# A nanobody against kinesin light chain

A lone tryptophan marks this site on a kinesin light chain from the fungal group leotiomyceta. The rest of the site combines a helical surface, both charged and nonpolar, with a short strand. All structures and effects described here come from computational prediction and may not match real binding.

Target sequence: METRKKKLGVDHPDTLLSMNNLACTWEEQGKVAEALCLQTECVRRCQHVFKPDHPHFRTILATLEKWEAEHPDVNIALRLENVSLKPGGV

Starting nanobody: QVQLQESGGGLVQAGGSLRLSCAASGSSGEIIGMGWYRQAPGKQREFVAISVFELTAYAGSVKGRFTISRDNAKNTVYLQMNSLEPEDTAVYYCNVKDESSEYWGQGTQVTVSA

This is the structural model for those sequences.
Amino acid sequence: METRKKKLGVDHPDTLLSMNNLACTWEEQGKVAEALCLQTECVRRCQHVFKPDHPHFRTILATLEKWEAEHPDVNIALRLENVSLKPGGV
Amino acid sequence: QVQLQESGGGLVQAGGSLRLSCAASGSSGEIIGMGWYRQAPGKQREFVAISVFELTAYAGSVKGRFTISRDNAKNTVYLQMNSLEPEDTAVYYCNVKDESSEYWGQGTQVTVSA
Repeated sequence: METRKKKLGVDHPDTLLSMNNLACTWEEQGKVAEALCLQTECVRRCQHVFKPDHPHFRTILATLEKWEAEHPDVNIALRLENVSLKPGGV
Repeated sequence: QVQLQESGGGLVQAGGSLRLSCAASGSSGEIIGMGWYRQAPGKQREFVAISVFELTAYAGSVKGRFTISRDNAKNTVYLQMNSLEPEDTAVYYCNVKDESSEYWGQGTQVTVSA
């Protein structure tokens, strides 16, 4: 995945779509913790790329919220602590 | 082809601590996730902790006792295991994911005696 490899560290719509697709693939494979982490990072980056009401952002966020509700036993945190995933901050 | 080298396992008394290490080499792409699973005798392999970019996730049974950390310059992941209990006895496997593949270490035995 040459294009995805070169863009995974960049806040760009194509990168965000690739991250969402990979997270969905991991979730389908039963890699729940990994999918949750990747989707959480995807949402975090969406805040810098899309307006809050953008359909793609809302869909990506809704997917994360669904997975969080389905898997309450997985505990996700930022390594640098206290960054909120909600629009507008902590 | 990614190669994984795990270390840090062993025998420890309940309440003790161990630190696991796993160094990844040979990656041709960006390593996206690094983490740990474990398998106790007679049980299925279970998730312990993972680091993906700036995020970490823990199984509920280890949260507050285990801490995952990562040195991206060395492609190395660590698991600090504190307040160990006999129920933590298992083979611990390093798990590494890049954009296309998943890699597993050979496993390191952790045994916690009462």

Numbering runs sequentially along each chain, without an antibody scheme. Each design modifies the baseline, the best nanobody so far. Replaced residues always belong to the nanobody, and their contact partners to the target.

## 1. Leu55 to Glu, Tyr58 to Glu

In CDR2, Leu55 rests against the target's Cys37, Thr40, Glu41, Ile76 and Leu78, while Tyr58 hydrogen-bonds through its backbone to Asn75. Replacing both with Glu leaves predicted affinity about level, and the baseline stands. Glu58 keeps the backbone bonds. Glu55 loses Ile76 and Leu78 and lies near the similarly charged Glu41.

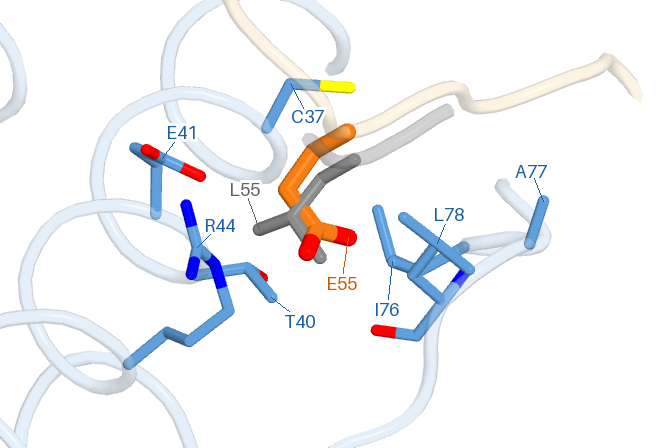
Leu55 to Glu near Cys37, Glu41 and Arg44, with the old side chain gray, the new one orange and target residues blue. Here and below, any dashes link polar atoms that lie close in one sampled model; a bond that most other predictions lack is treated as absent in the text.

## 2. Ser28 to Phe, Ser100 to Glu

Neither Ser28 in CDR1 nor Ser100 in CDR3 touches the target consistently. With Phe and Glu in their places, the design ties in the prediction and is set aside. Both new side chains remain unengaged, although the nanobody's Glu99 now meets Leu8.

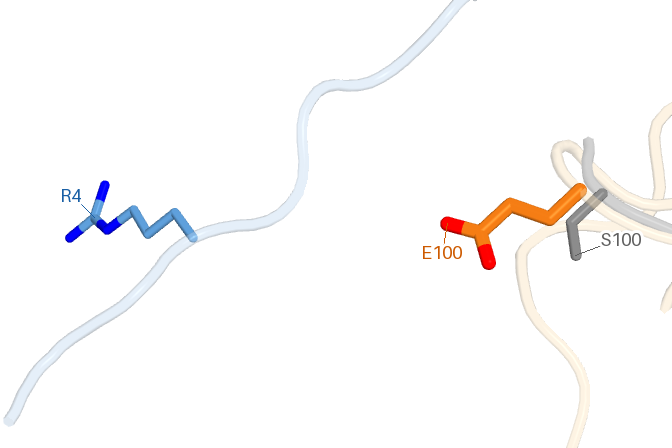
Ser100 to Glu, shown with target Arg4.

## 3. Glu54 to Tyr, Glu102 to Gln

Glu54 pairs its backbone with the target's Arg79, and Glu102 in CDR3 forms a salt bridge with Lys31. Changing them to Tyr and Gln is predicted to diminish binding, so both are dropped. The model finds no reliable placement for the nanobody. Removing two acids near basic target residues may be responsible, but their effects cannot be separated.

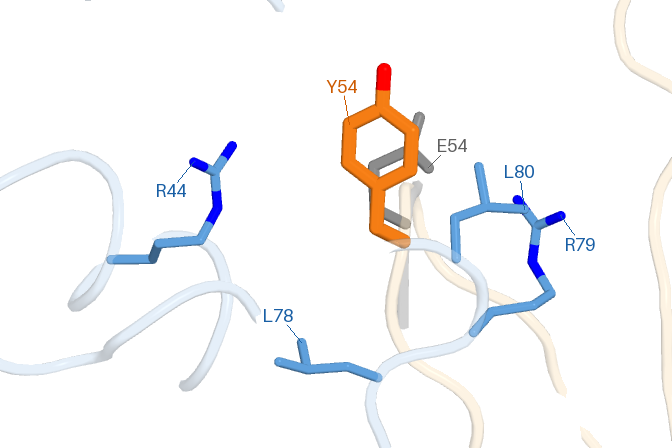
Glu54 to Tyr among target Arg44, Leu78, Arg79 and Leu80.

## 4. Ser28 to Asn, Gly29 to Glu

These CDR1 neighbors, neither with a lasting target contact, become Asn and Glu. Predicted affinity hardly moves, and the baseline is retained. The new residues find no partners either, though the nanobody's Phe53 gains contact with Leu8.

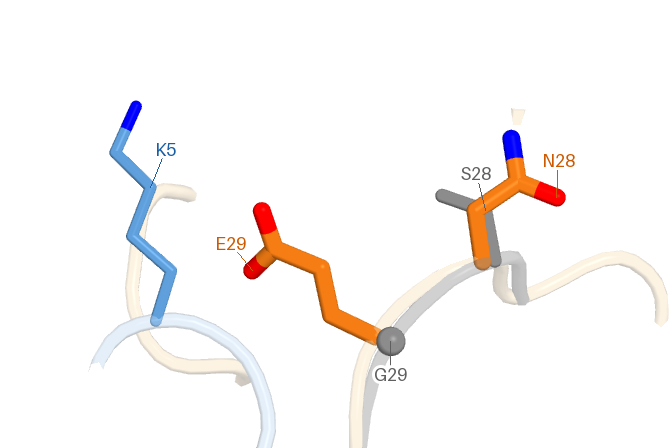
Ser28 to Asn and Gly29 to Glu, shown with target Lys5.

## 5. Glu30 to Asp, Tyr58 to Leu

Asp replaces the unengaged Glu30 of CDR1, and Leu replaces Tyr58, the backbone partner of Asn75. The design is equivalent by the score and is not kept. Asp30 stays free and Leu58 only grazes Asn75, suggesting that this one link can loosen at little cost.

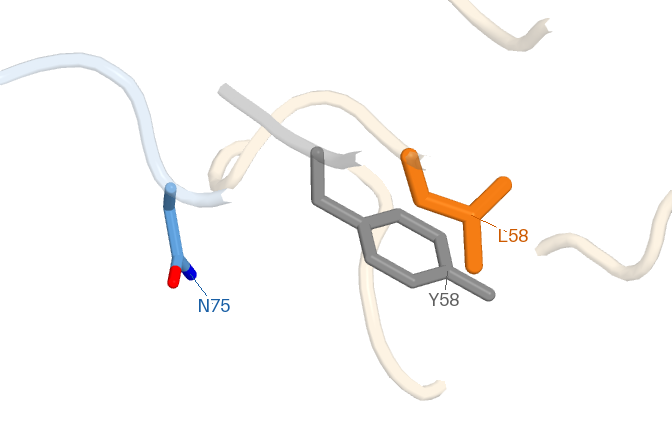
Tyr58 to Leu beside target Asn75.

## 6. Ile50 to Met

Ile50 in CDR2 lies against the target's Ala33 and Glu34. With Met here, the nanobody is expected to bind about as well, and Ile stays. Met50 keeps only the Glu34 contact, so the fit against Ala33 appears dispensable.

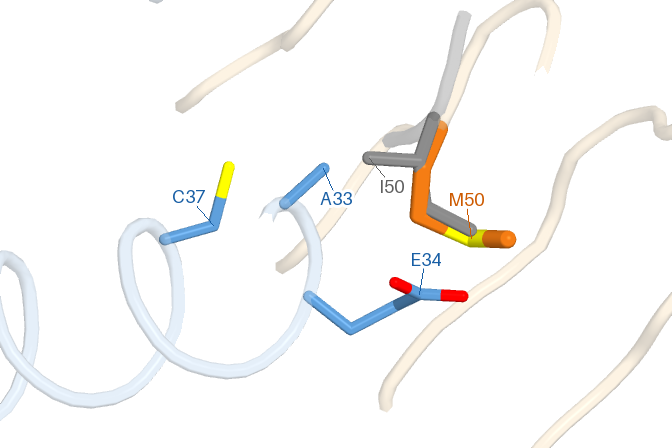
Ile50 to Met near target Ala33, Glu34 and Cys37.

## 7. Ala57 to Pro

Ala57 touches the target's Ile76, between nanobody residues whose backbones pair with the target strand. The Pro variant comes out behind in the prediction and is discarded. No dependable bound arrangement emerges. Proline restricts backbone angles and probably distorts the pairing segment.

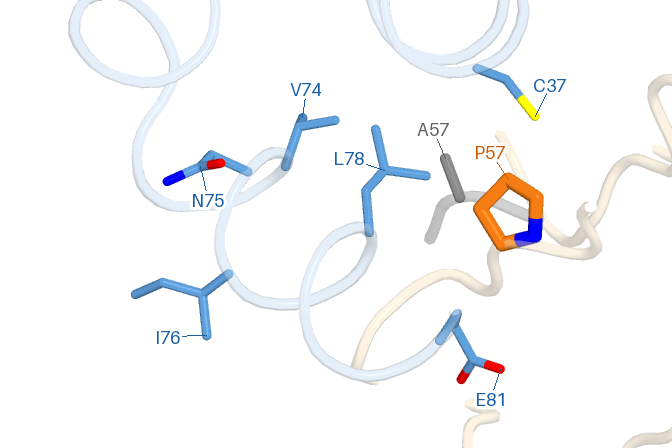
Ala57 to Pro near target Cys37, Asn75 and Ile76.

## 8. Leu55 to Glu

This time Glu replaces Leu55 alone, between the target's helix (Cys37, Thr40, Glu41) and strand (Ile76, Leu78). Predicted affinity rises, and the design becomes the baseline.

Glu55 retains most of the packing, forms a salt bridge with Arg44 and hydrogen-bonds to the backbone of Ala77 and Leu78. These polar links plausibly explain the gain. They are absent in design 1, which suggests that the accompanying Glu58 cancels the benefit there.

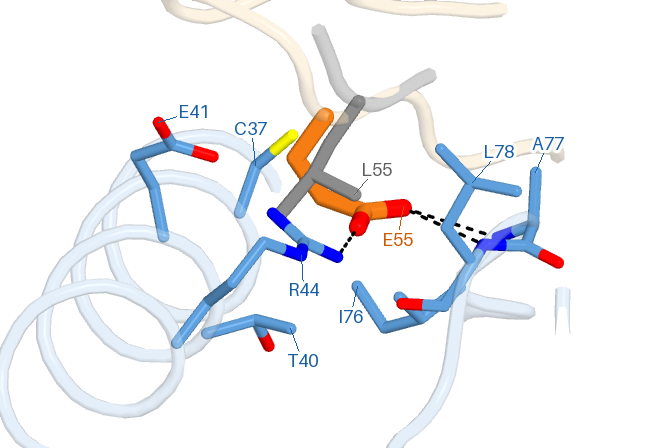
Leu55 to Glu among target Glu41, Arg44, Ala77 and Leu78.

## 9. Glu55 to Leu, Lys97 to Glu

Glu55, the partner of Arg44, returns to Leu. Lys97 in CDR3, which contacts Trp26 and Lys31 and forms a salt bridge with Glu34, becomes Glu. The result is expected to be a weaker binder, and the baseline holds.

Leu55 gives up the polar links. Glu97 gains a salt bridge with Lys31 but leaves Trp26 and sits near the negative Glu34. The reversal at 55 could explain the decline by itself, so the cost of Glu97 is uncertain.

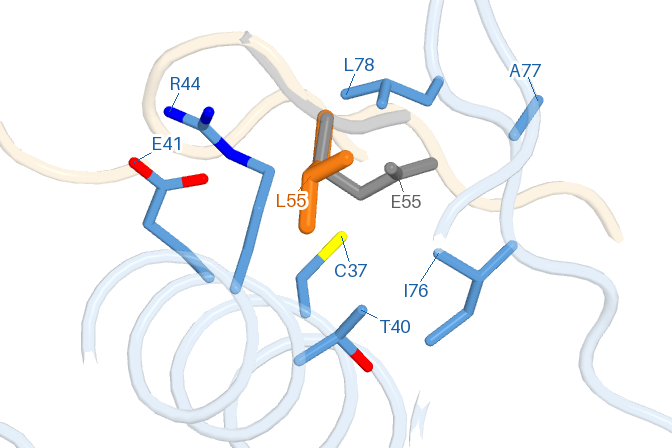
Glu55 to Leu among target Thr40, Glu41, Arg44 and Leu78.

## 10. Phe53 to Ser, Glu55 to Ala

Phe53 in CDR2 contacts the target's Leu8, Met19, Leu38 and Glu41, while Glu55 links Arg44 and the strand. Shrinking them to Ser and Ala is predicted to boost binding greatly, and this design takes over as the baseline.

Ser53 hydrogen-bonds to Glu41, and Ala55 fits against Cys37, Thr40 and Glu41. The nanobody's Glu54 now meets Arg44 and bonds through its backbone to Glu41 and Arg79. Smaller side chains may let CDR2 settle against the helix, outweighing the salt bridges lost at 55 and 97. Neither replacement can be credited separately.

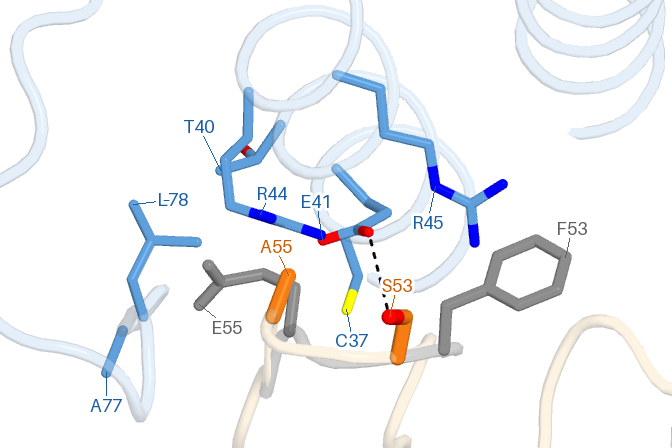
Phe53 to Ser and Glu55 to Ala near target Cys37, Thr40, Glu41 and Arg44.

## 11. Ser53 to Gln

Ser53, hydrogen-bonded to the target's Glu41, is lengthened to Gln. The prediction shows no real difference, so Ser remains. Gln53 still touches Glu41 but bonds to Arg45 instead, apparently an even exchange.

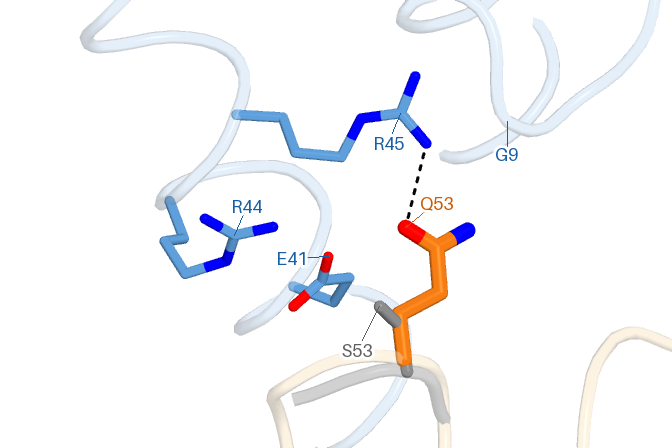
Ser53 to Gln near target Glu41, Arg44 and Arg45.

## 12. Ser51 to Ile, Tyr58 to Ser

Ser51 in CDR2, currently without a stable contact, becomes Ile, and Tyr58, backbone-paired with Asn75, becomes Ser. The design is superior by the score and is adopted as the baseline.

Ser58 keeps the pairing and adds a side-chain hydrogen bond to Asn75. Ile51 merely brushes Cys37, and the nanobody's Thr56 loses a bond to Ala77. The new hydrogen bond is a plausible source of the gain, though Ile51 may contribute.

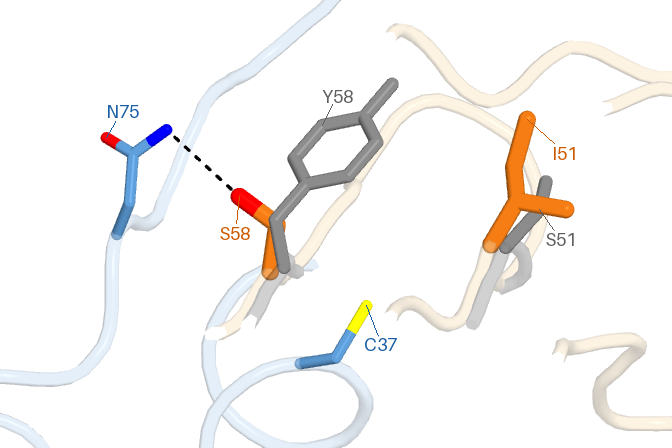
Ser51 to Ile and Tyr58 to Ser, with target Cys37 and Asn75.

## 13. Glu30 to Gly

Glu30, which holds no target residue, is reduced to Gly. Predicted binding is essentially unchanged, and the replacement is not kept. Gly30 is also unengaged. The nanobody's Ile32 slips off Leu22 and Trp26, so that packing seems to be secondary.

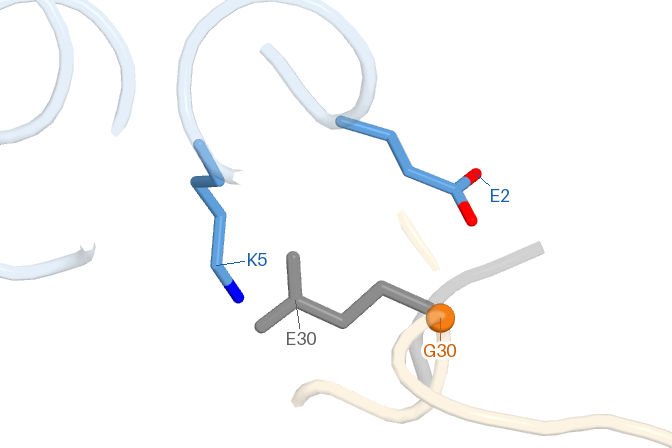
Glu30 to Gly, shown with target Glu2 and Lys5.

## 14. Glu54 to Asp, Ala55 to Arg

Glu54 now contacts Glu41 and Arg44 and holds Arg79 by both backbone pairing and a salt bridge. Ala55 sits against Thr40 and Glu41. With Asp and Arg in their places, predicted affinity falls sharply, and the baseline stays.

The shorter Asp54 keeps only the backbone pairing. Arg55 forms a salt bridge with Glu41 but brings its positive charge close to Arg44. Farther along, the nanobody's Ser58 and Gly60 lose their backbone bonds to Asn75 and Asp73, suggesting that the segment is partly pried away.

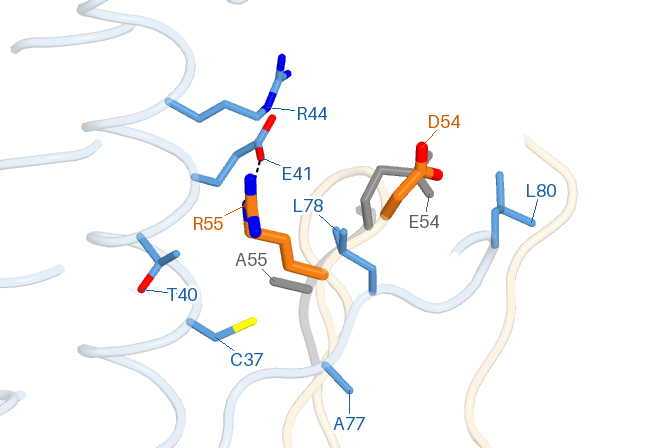
Glu54 to Asp and Ala55 to Arg among target Thr40, Glu41, Arg44 and Leu78.

## 15. Glu30 to Leu, Ser58 to Pro

Leu replaces the free Glu30, and Pro replaces Ser58, which bonds to Asn75 through backbone and side chain. This design is inferior by the score and is dropped.

Leu30 finds no partner, while Pro58 scarcely reaches Asn75 and the nanobody's Gly60 loses its bond to Asp73. Proline, lacking both an amide hydrogen and a hydroxyl, is the likelier cause, since other replacements at 30 are tolerated.

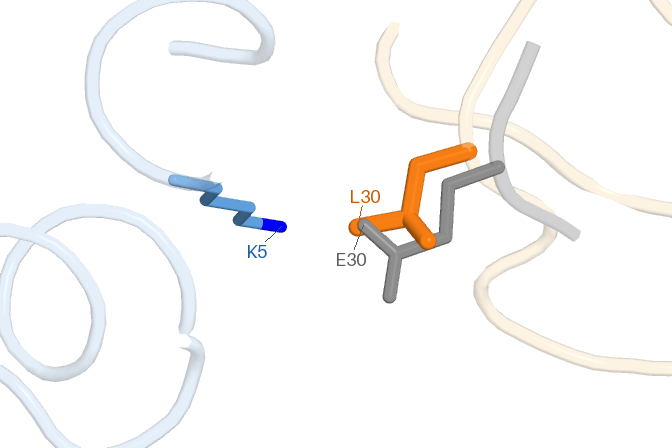
Glu30 to Leu, shown with target Lys5.

## 16. Glu54 to Trp, Ala55 to His

Aromatic rings replace Glu54, the partner of Glu41, Arg44 and Arg79, and Ala55, which lies against Thr40 and Glu41. The design comes out far behind in the prediction and is not carried forward.

The nanobody shifts on the target. His55 hydrogen-bonds to Glu41, but Trp54 trades its former partners for Lys86. The nanobody's Ser58 loses its pairing with Asn75, and its Ile32 leaves Leu22 and Trp26. The two rings together are probably too bulky for the previous arrangement.

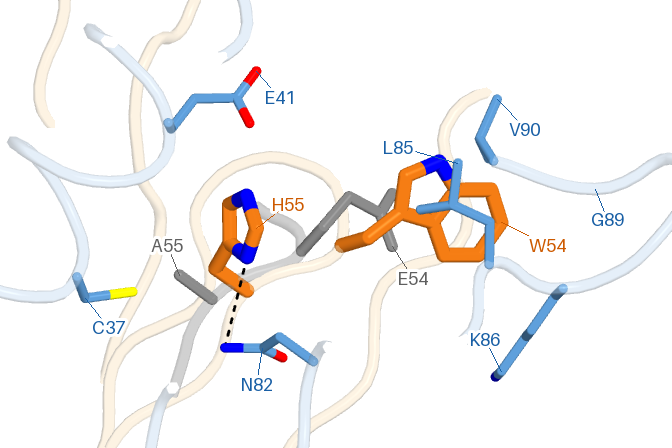
Glu54 to Trp and Ala55 to His, with target Cys37, Glu41 and Lys86.

## What the target favors

Design 12 is the best overall. It carries Ile51, Ser53, Ala55 and Ser58, and is expected to be a much stronger binder than the starting nanobody, with a confidently modelled interface.

Final nanobody: QVQLQESGGGLVQAGGSLRLSCAASGSSGEIIGMGWYRQAPGKQREFVAIIVSEATASAGSVKGRFTISRDNAKNTVYLQMNSLEPEDTAVYYCNVKDESSEYWGQGTQVTVSA

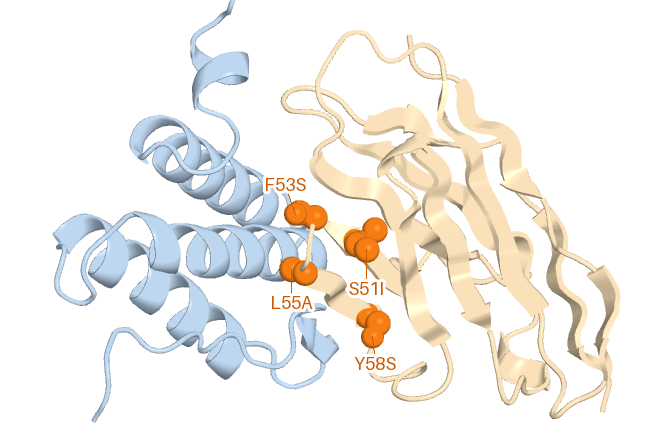
The final complex, with the target pale blue, the nanobody pale orange and side chains that differ from the start as orange spheres.

The predictions favor an interface carried by CDR2 and the adjoining framework. Nanobody residues 54, 56, 58 and 60 pair their backbones with the target's Arg79, Ala77, Asn75 and Asp73, while Ile50, Val52 and Ala57 cover Cys37. Around this core, the nanobody's Tyr37 bonds to Glu34, Lys97 lies against Trp26, and Glu102 pairs with Lys31.

The preferred side chains are a polar Ser or Gln at 53, facing the target's Glu41, and Glu at 54, long enough for a salt bridge with Arg79. At 55, Glu improves on Leu, but the best combination has Ala alongside Ser53. Ser at 58, tested together with Ile51, offers a hydroxyl to Asn75.

The predictions disfavor proline at 57 and probably 58, and the combinations that remove Glu54, especially with a bulky residue at 55. The replacements tried at 28 to 30 and at 100 make no lasting contacts and offer no predicted gain.